The target was the large ribosomal RNA subunit accumulation protein YceD from Tepidiphilus, possibly a single domain of it, and the binder was an antibody Fv.

Target sequence: MSQNVIVSDPLAFARDAASLSGEFGSAELPRLAASSLELGAVRWHVSGLRLEDGRAALEVSAQGVAVLRCERCLEPMDWVFAVARRLSLYRADELIPDEELEDESCDAIHFAGTIDVASLVEDEILLELPVFARHEVCEPPGPWEAGEKPSPFAVLAQLKRS

Starting design: VH: QVHLVQSGAEVKKPGASVKVSCKASGYIDDNYRYHWVRQAPGQRLEWMGWISLRKGITRYSQKFQDRVTITRDTSASTAYMELSSLRSEDTAVYYCALMPRYPWEFELTIWGQGTMVTVSS VL: DIVMTQSPDSLAVSLGERATINCKSSQNLYRSNVKENFLAWYQQKPGQPPKLLFYWASTRVSGVPDRFSGSGSGTDFTLTISSLQAEDVAVYYCHQYYSSPYTFGGGTKVEIK

Backbone model:
Amino acid sequence: MSQNVIVSDPLAFARDAASLSGEFGSAELPRLAASSLELGAVRWHVSGLRLEDGRAALEVSAQGVAVLRCERCLEPMDWVFAVARRLSLYRADELIPDEELEDESCDAIHFAGTIDVASLVEDEILLELPVFARHEVCEPPGPWEAGEKPSPFAVLAQLKRS
Amino acid sequence: QVHLVQSGAEVKKPGASVKVSCKASGYIDDNYRYHWVRQAPGQRLEWMGWISLRKGITRYSQKFQDRVTITRDTSASTAYMELSSLRSEDTAVYYCALMPRYPWEFELTIWGQGTMVTVSS
Amino acid sequence: DIVMTQSPDSLAVSLGERATINCKSSQNLYRSNVKENFLAWYQQKPGQPPKLLFYWASTRVSGVPDRFSGSGSGTDFTLTISSLQAEDVAVYYCHQYYSSPYTFGGGTKVEIK
């Protein structure tokens, strides 16, 4: 069963400098879970603030470890992630100024009433997901080293020859 | 506090296998892994692999992957390391350790007492 | 494999004097997304399992005396004992947990002069 963590009034949340924190697992983070062999509990934190210009914003952070399949050797690899992002808040009917879109220190997002914390956290983590996850040092699977055409089962047989 | 107890010392002949057990006394969060690390006399520690408690995912050092099998029995709170085709250079103390998957919790690591495995003709 | 090289191999230090142990990795252990160095220090006494002293290169484990300090970044790391005590006689290992296979240094044996 997934947790349902909602910021019901994001502008008030920011005004009041409120915060929420907790842990999400595979049930709350289905896209990240689907991209990993194993997903540990993800610790997250969301806090509200006001920017220097008075704009409401959220600070979002999350950290955890996902086990990914190495694209080179096909063995499990740890992906240690720690994301932190500042998000300026705009209602769905507000125009984000061009100056804000060009600001690389803070991302602007629209929201339609409430904010689903699990969806927000998952989106931020997935932006950091490695496109081609690989160990720093590893070898490809060894079937071509045996002098024969690669077997379609080489990936399934990850054990090295003794 | 969780405590790890390993099986007793073993003497083996070259070509045999050894299976070392590591039993945890108490509850272990499934965000932990059993790691196996060995130390030959007078030499450095050498990481062999881990098994996760959550899904039993294994990762082996390439040096050992053809000869080592790490398993666990969740109901018995016990991990096992089996090393086959033993050679004299496999003579070492074999340690198990419970390590959190999170590097920021590394200090919560718990070590077993070690198991001496002697391989001699 | 990431090679961990320690120096010196052994070190004799008078009681109350400073002991300095160096560790060099064959590659950078810093991950910018985590903003930490994936380096640990262990103390090991005869017949005992290793005891963790530091992780993140410089983060002291609870209960480790203040006379121990860890420092360094990237590829060069140092463990310092500011005032050696008799109970500090041990072998010290650096350890990288940056990527598998996780590797250890060759050790530095610290003795009383």

Residues are numbered sequentially along each chain, without an antibody numbering scheme. All structures and effects on binding described here came from a model's predictions, and none was measured.

The starting design sat against the target's strands. Heavy-chain CDR-H2 gathered around target Glu38, while CDR-H3 lay across Gly40, Gln63 to Val65, and Val80. Heavy-chain Arg33, Arg101 and Glu105 formed salt bridges with target Asp78, Glu38 and Arg43, respectively. The light chain reached target Val80 and Glu136. Each variant was compared with the parent, meaning the best design up to that point.

## Variant 1: heavy-chain 104 and 105

Swapping heavy-chain tryptophan 104 to phenylalanine and glutamate 105 to serine sent computed binding sharply down. Trp104 had rested on target Gln63 and Gly64, and Glu105 had paired with target Arg43. The model could not place the variant reliably. Either the smaller ring or the lost charge could have been responsible.

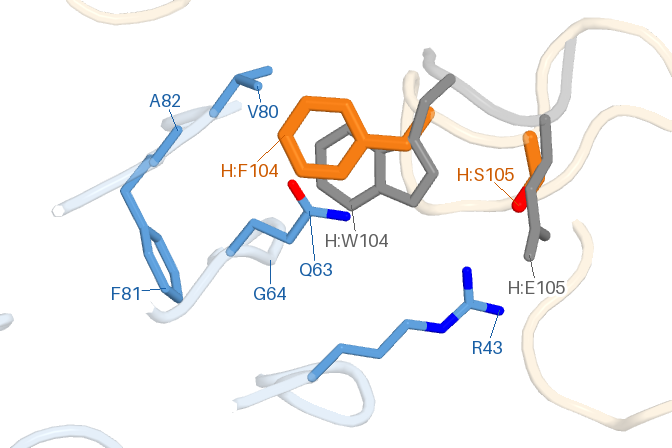
Heavy-chain Trp104 to Phe and Glu105 to Ser, overlaid on the parent's pose near target Arg43, Gln63 and Gly64, with old side chains gray, new ones orange and target residues blue. Dashes in these pictures mark polar contacts in a single prediction; some don't hold up in repeat predictions, and the text doesn't count them.

## Variant 2: heavy-chain 57

With heavy-chain isoleucine 57 changed to lysine, the design was expected to be a much weaker binder. Ile57 had lain against target Glu38 and Pro76, and no dependable pose emerged without it. Although lysine could in principle pair with Glu38, the spot seemed to favor compact nonpolar packing.

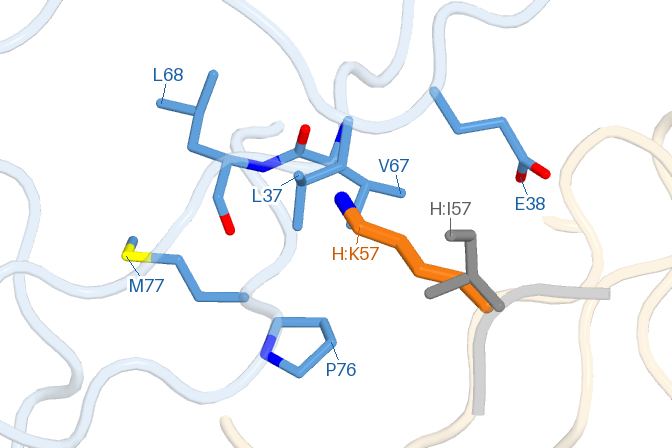
Heavy-chain Ile57 to Lys, overlaid on the parent's pose near target Leu37, Glu38 and Pro76.

## Variant 3: heavy-chain 57

Changing heavy-chain isoleucine 57 to tyrosine made binding far less likely, by the model. The pose was again uncertain. Tyrosine offers plenty of nonpolar surface, but its long, flat ring may have fitted poorly between target Glu38 and Pro76.

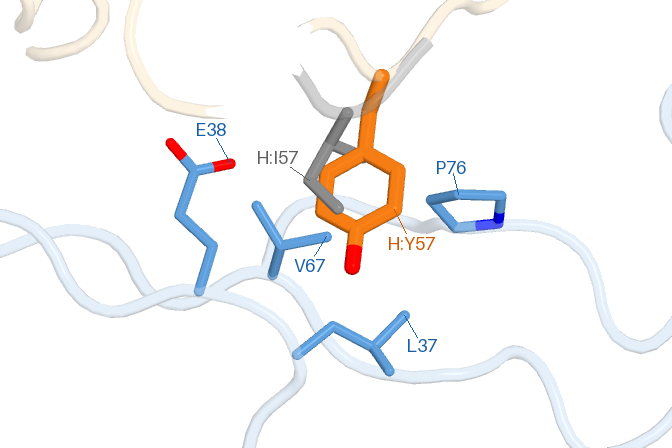
Heavy-chain Ile57 to Tyr, with target Leu37, Glu38, Val67 and Pro76.

## Variant 4: heavy-chain 103 and light-chain 102

Heavy-chain proline 103 to alanine, together with light-chain tyrosine 102 to leucine, lowered computed binding greatly. Pro103 had pressed on target Val80, while Tyr102 only grazed target Asp78. The variant had no convincing placement. Losing proline may have loosened CDR-H3, but the light-chain swap could also have contributed.

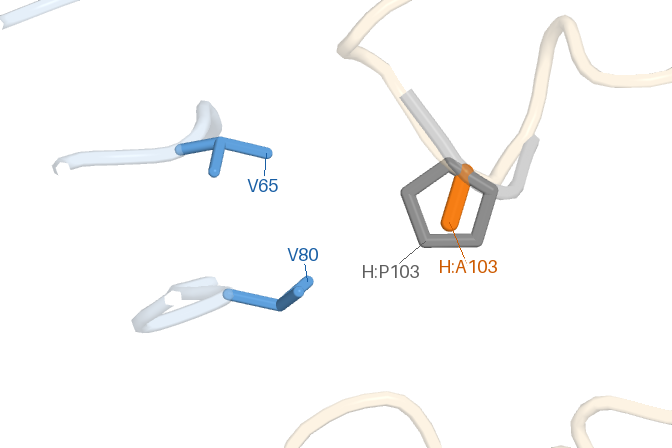
Heavy-chain Pro103 to Ala, with target Val65 and Val80.

## Variant 5: light-chain 33 and 100

Light-chain asparagine 33 to serine and serine 100 to isoleucine gave what was expected to be a far weaker binder. Asn33 had hydrogen-bonded to the backbone of target Val80, and Ser100 had brushed target His135 and Val137. No trustworthy pose remained. Serine may have been too short to reach the backbone, or isoleucine too bulky for its place.

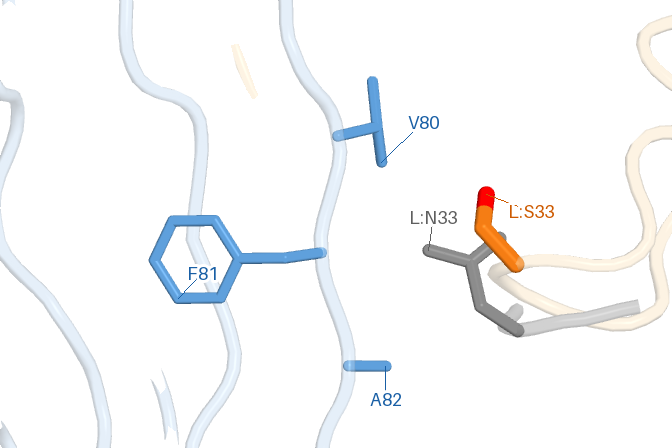
Light-chain Asn33 to Ser, with target Val80, Phe81 and Ala82.

## Variant 6: light-chain 98

Swapping light-chain tyrosine 98 to tryptophan left computed binding about the same. Both rings lay against target Glu136, which suggested that either aromatic could supply this contact. The parent kept its tyrosine.

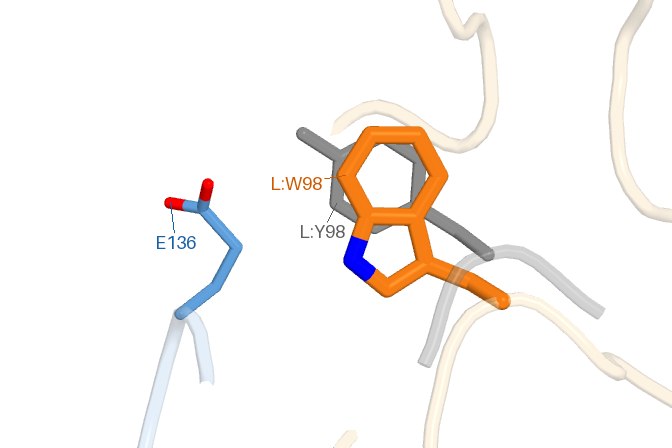
Light-chain Tyr98 to Trp, with target Glu136.

## Variant 7: heavy-chain 57 and 105

After heavy-chain isoleucine 57 went to aspartate and glutamate 105 to arginine, the design was much less likely to bind, by the model. It could not be positioned with confidence. In the parent's pose, Asp57 would have faced target Glu38 and Arg105 would have faced target Arg43, so charge repulsion was plausible at either site.

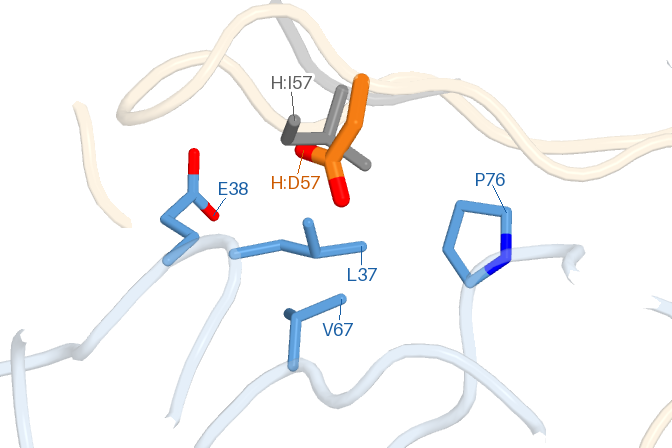
Heavy-chain Ile57 to Asp, overlaid on the parent's pose near target Leu37, Glu38 and Pro76.

## Variant 8: heavy-chain 57 and light-chain 100

Computed binding fell steeply with heavy-chain isoleucine 57 to phenylalanine and light-chain serine 100 to threonine. The pose was unresolved. As with tyrosine, a ring may have been the wrong shape beside target Glu38 and Pro76, though an effect of Thr100 near target His135 could not be excluded.

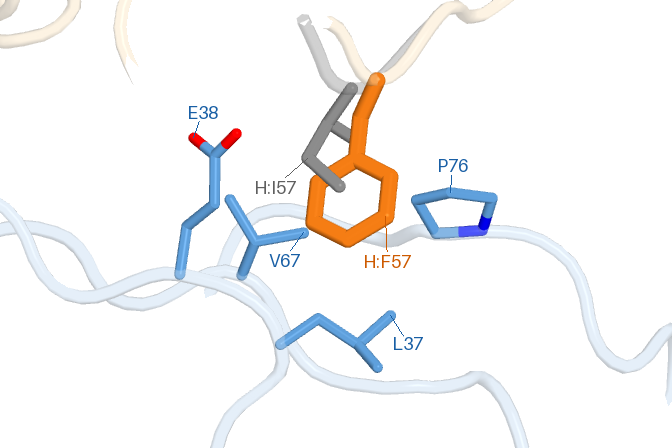
Heavy-chain Ile57 to Phe, with target Leu37, Glu38, Val67 and Pro76.

## Variant 9: heavy-chain 52 and light-chain 99

The variant carrying heavy-chain serine 52 to tyrosine and light-chain serine 99 to threonine was expected to be a much weaker binder. Ser52 had hydrogen-bonded to target Glu38, whereas Ser99 scarcely met target Glu136. The model settled on no reliable arrangement. Tyrosine may have crowded the space around Glu38, but it was not tested alone.

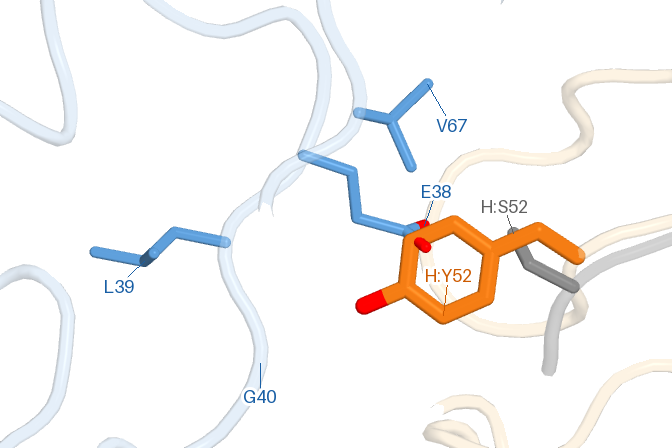
Heavy-chain Ser52 to Tyr, overlaid on the parent's pose near target Glu38, Leu39 and Gly40.

## Variant 10: heavy-chain 31 and 102

With heavy-chain asparagine 31 to phenylalanine and tyrosine 102 to asparagine, computed binding went up. Both old residues had hydrogen-bonded to the backbone of target Ala41, and Tyr102 had also covered Val65. Phe31 now spread over target Glu38, Leu39, Gly40, Val65 and Val67, while Asn102 made only glancing contact.

Heavy-chain Trp104 gained packing on target Val80 and Ala82. However, heavy-chain Ser52, Lys55 and Ile57 each lost an interaction with Glu38, and heavy-chain Glu105 came close to the like-charged target Glu23. The added nonpolar packing may have outweighed these costs, though neither swap could be credited alone. This variant became the parent.

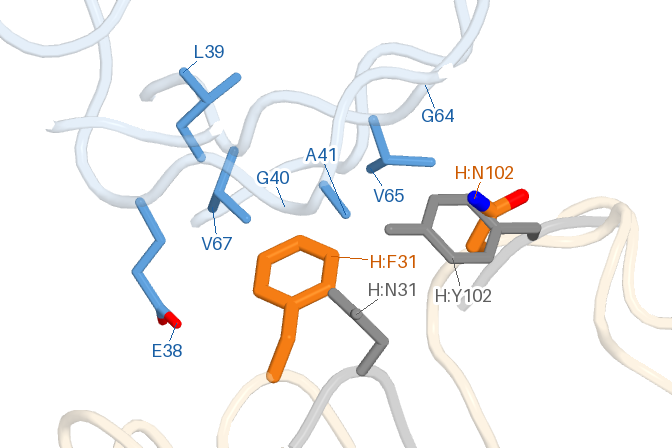
Heavy-chain Asn31 to Phe and Tyr102 to Asn, with target Glu38 to Ala41, Val65 and Val67.

## Variant 11: heavy-chain 55 and 105

Heavy-chain lysine 55 to glutamate and glutamate 105 to aspartate made the design more likely to bind, by the model. Asp105 formed a salt bridge with target Arg43, where Glu105 had sat near target Glu23. The shorter acid may have placed its charge better.

The other changes did not explain the gain. Lys55 had bonded to the backbone of target Leu37 and leaned on Glu38, whereas Glu55 put a negative charge beside Glu38. Heavy-chain Arg101 lost its salt bridge to Glu38, and heavy-chain Phe31 and Arg54 lost contacts with target Leu39. Both swaps were carried forward.

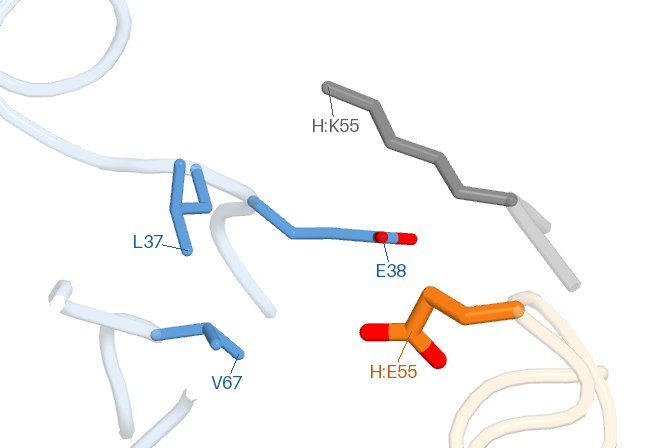
Heavy-chain Lys55 to Glu, with target Leu37, Glu38 and Val67.

## Variant 12: heavy-chain 54 and light-chain 31

Heavy-chain arginine 54 to methionine plus light-chain arginine 31 to lysine made little difference to computed binding. Met54 kept the packing on target Glu38 without arginine's salt bridge, and Lys31 failed to hold Arg31's bridge to target Glu136. In possible compensation, heavy-chain Glu55 no longer sat close to Glu38, and heavy-chain Asn102 settled on target Val65. Neither swap was kept.

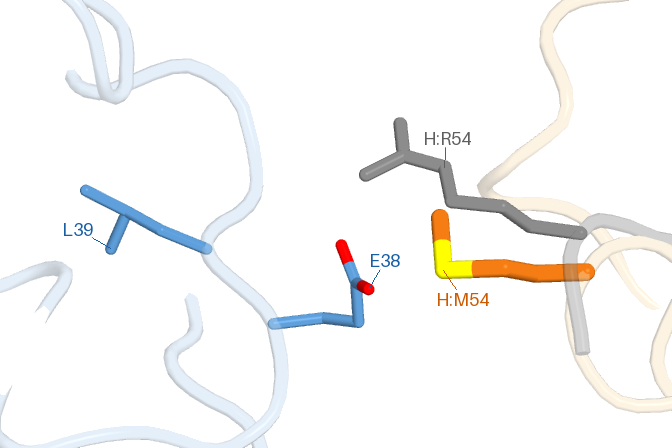
Heavy-chain Arg54 to Met, with target Glu38 and Leu39.

## Variant 13: heavy-chain 31 and 101

Returning heavy-chain phenylalanine 31 to asparagine while changing arginine 101 to glycine gave a design expected to be a far weaker binder. Phe31 had covered target Glu38, Gly40, Val65 and Val67, and Arg101 had by then paired with target Asp78. The antibody shifted, leaving both new residues just skimming target His45, and Asn31 also near Ser47. Heavy-chain Arg54 lost its bridge to Glu38, and heavy-chain Pro103 left Val80. Removing a nonpolar patch and a charge pair together probably unseated the pose.

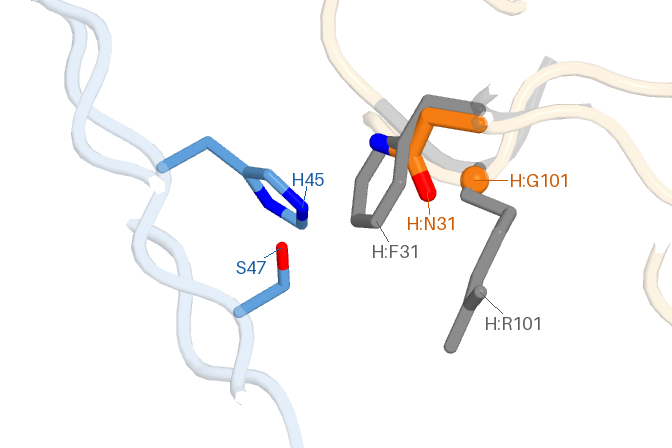
Heavy-chain Phe31 to Asn and Arg101 to Gly near target His45 and Ser47, with the parent overlaid on the new pose.

## Variant 14: light-chain 102

When light-chain tyrosine 102 was swapped to arginine, computed binding dropped a long way. Neither residue held a lasting target contact, but the pose moved, and heavy-chain Arg101 regained a salt bridge with target Glu38. The contacts did not account for the drop. Tyr102 may have supported the neighboring loops.

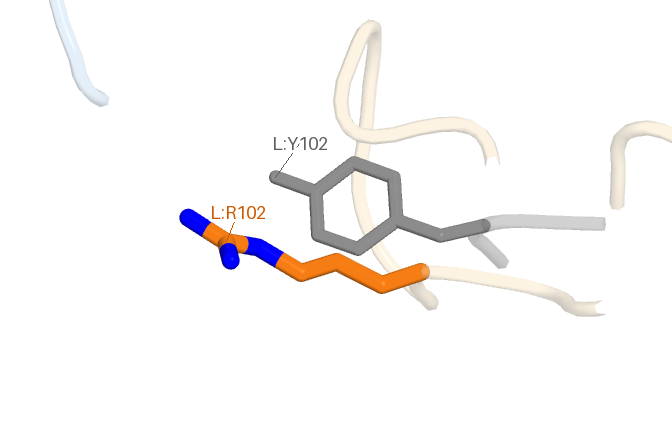
Light-chain Tyr102 to Arg, with no target residue near enough to draw.

## Variant 15: heavy-chain 28

Changing heavy-chain isoleucine 28 to threonine gave a design expected to be a stronger binder. Neither side chain consistently touched the target, so the effect was presumably indirect, perhaps through the shape of CDR-H1. The pose shifted, and heavy-chain Phe31 left target Gly40, Val65 and Val67. Heavy-chain Tyr32 took over Val65, Ser52 recovered its hydrogen bond to target Glu38, and Ile57 met target Leu37. The swap was kept.

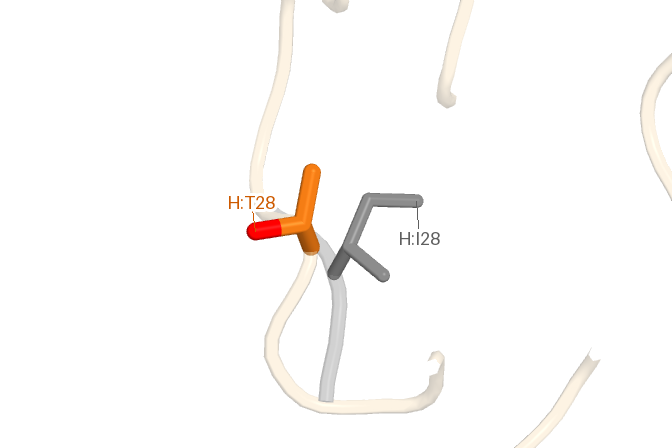
Heavy-chain Ile28 to Thr, with the parent overlaid on the new pose and no target residue near enough to draw.

## The final design

Variant 15 was the best overall, with a confidently modelled interface and computed binding far above the start. It carried five heavy-chain swaps: isoleucine 28 to threonine, asparagine 31 to phenylalanine, lysine 55 to glutamate, tyrosine 102 to asparagine and glutamate 105 to aspartate.

Final design: VH: QVHLVQSGAEVKKPGASVKVSCKASGYTDDFYRYHWVRQAPGQRLEWMGWISLREGITRYSQKFQDRVTITRDTSASTAYMELSSLRSEDTAVYYCALMPRNPWDFELTIWGQGTMVTVSS VL: DIVMTQSPDSLAVSLGERATINCKSSQNLYRSNVKENFLAWYQQKPGQPPKLLFYWASTRVSGVPDRFSGSGSGTDFTLTISSLQAEDVAVYYCHQYYSSPYTFGGGTKVEIK

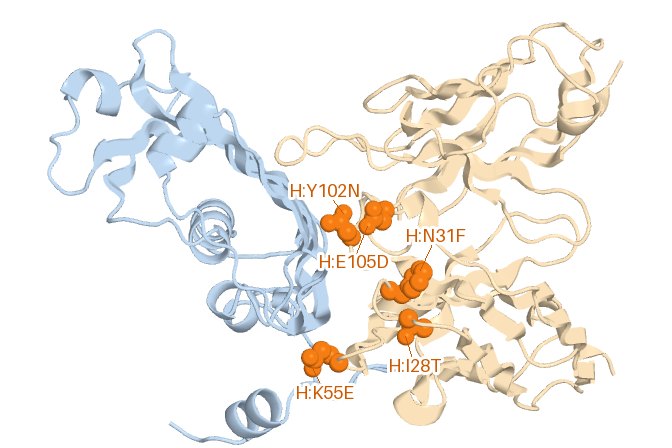
The final complex, with the target pale blue, the binder pale orange and side chains that differ from the start as orange spheres.

## What the target wants

The predictions favored nonpolar cover on the target's strands. Heavy-chain Tyr32 and Pro103 covered target Val65, while heavy-chain Trp104 and light-chain Val34 and Phe38 gathered on Val80. Heavy-chain 57 suited a compact, branched hydrophobe against target Leu37 and Pro76.

Polar partners surrounded this packing. Heavy-chain Arg33 and Arg59 and light-chain Arg31 met target Asp78, Glu75 and Glu136, respectively, although the last bridge could be lost at little apparent cost. An acid at heavy-chain 105, finally aspartate, paired with target Arg43 despite nearby Glu23. Small polar residues supplied hydrogen bonds: heavy-chain Ser52 to target Glu38, heavy-chain Asn102 to the backbone at Ala41 and Gln63, and light-chain Asn33 to the backbone of Val80. Light-chain 98 accepted tyrosine or tryptophan.

The predictions argued most clearly against lysine or tyrosine at heavy-chain 57 and arginine at light-chain 102. Paired swaps also cautioned against bulk at heavy-chain 52, dropping the acid at 105, or trimming Arg101, Pro103 or Trp104. Positions with no steady contact also mattered, as the model's preference for threonine at heavy-chain 28 showed.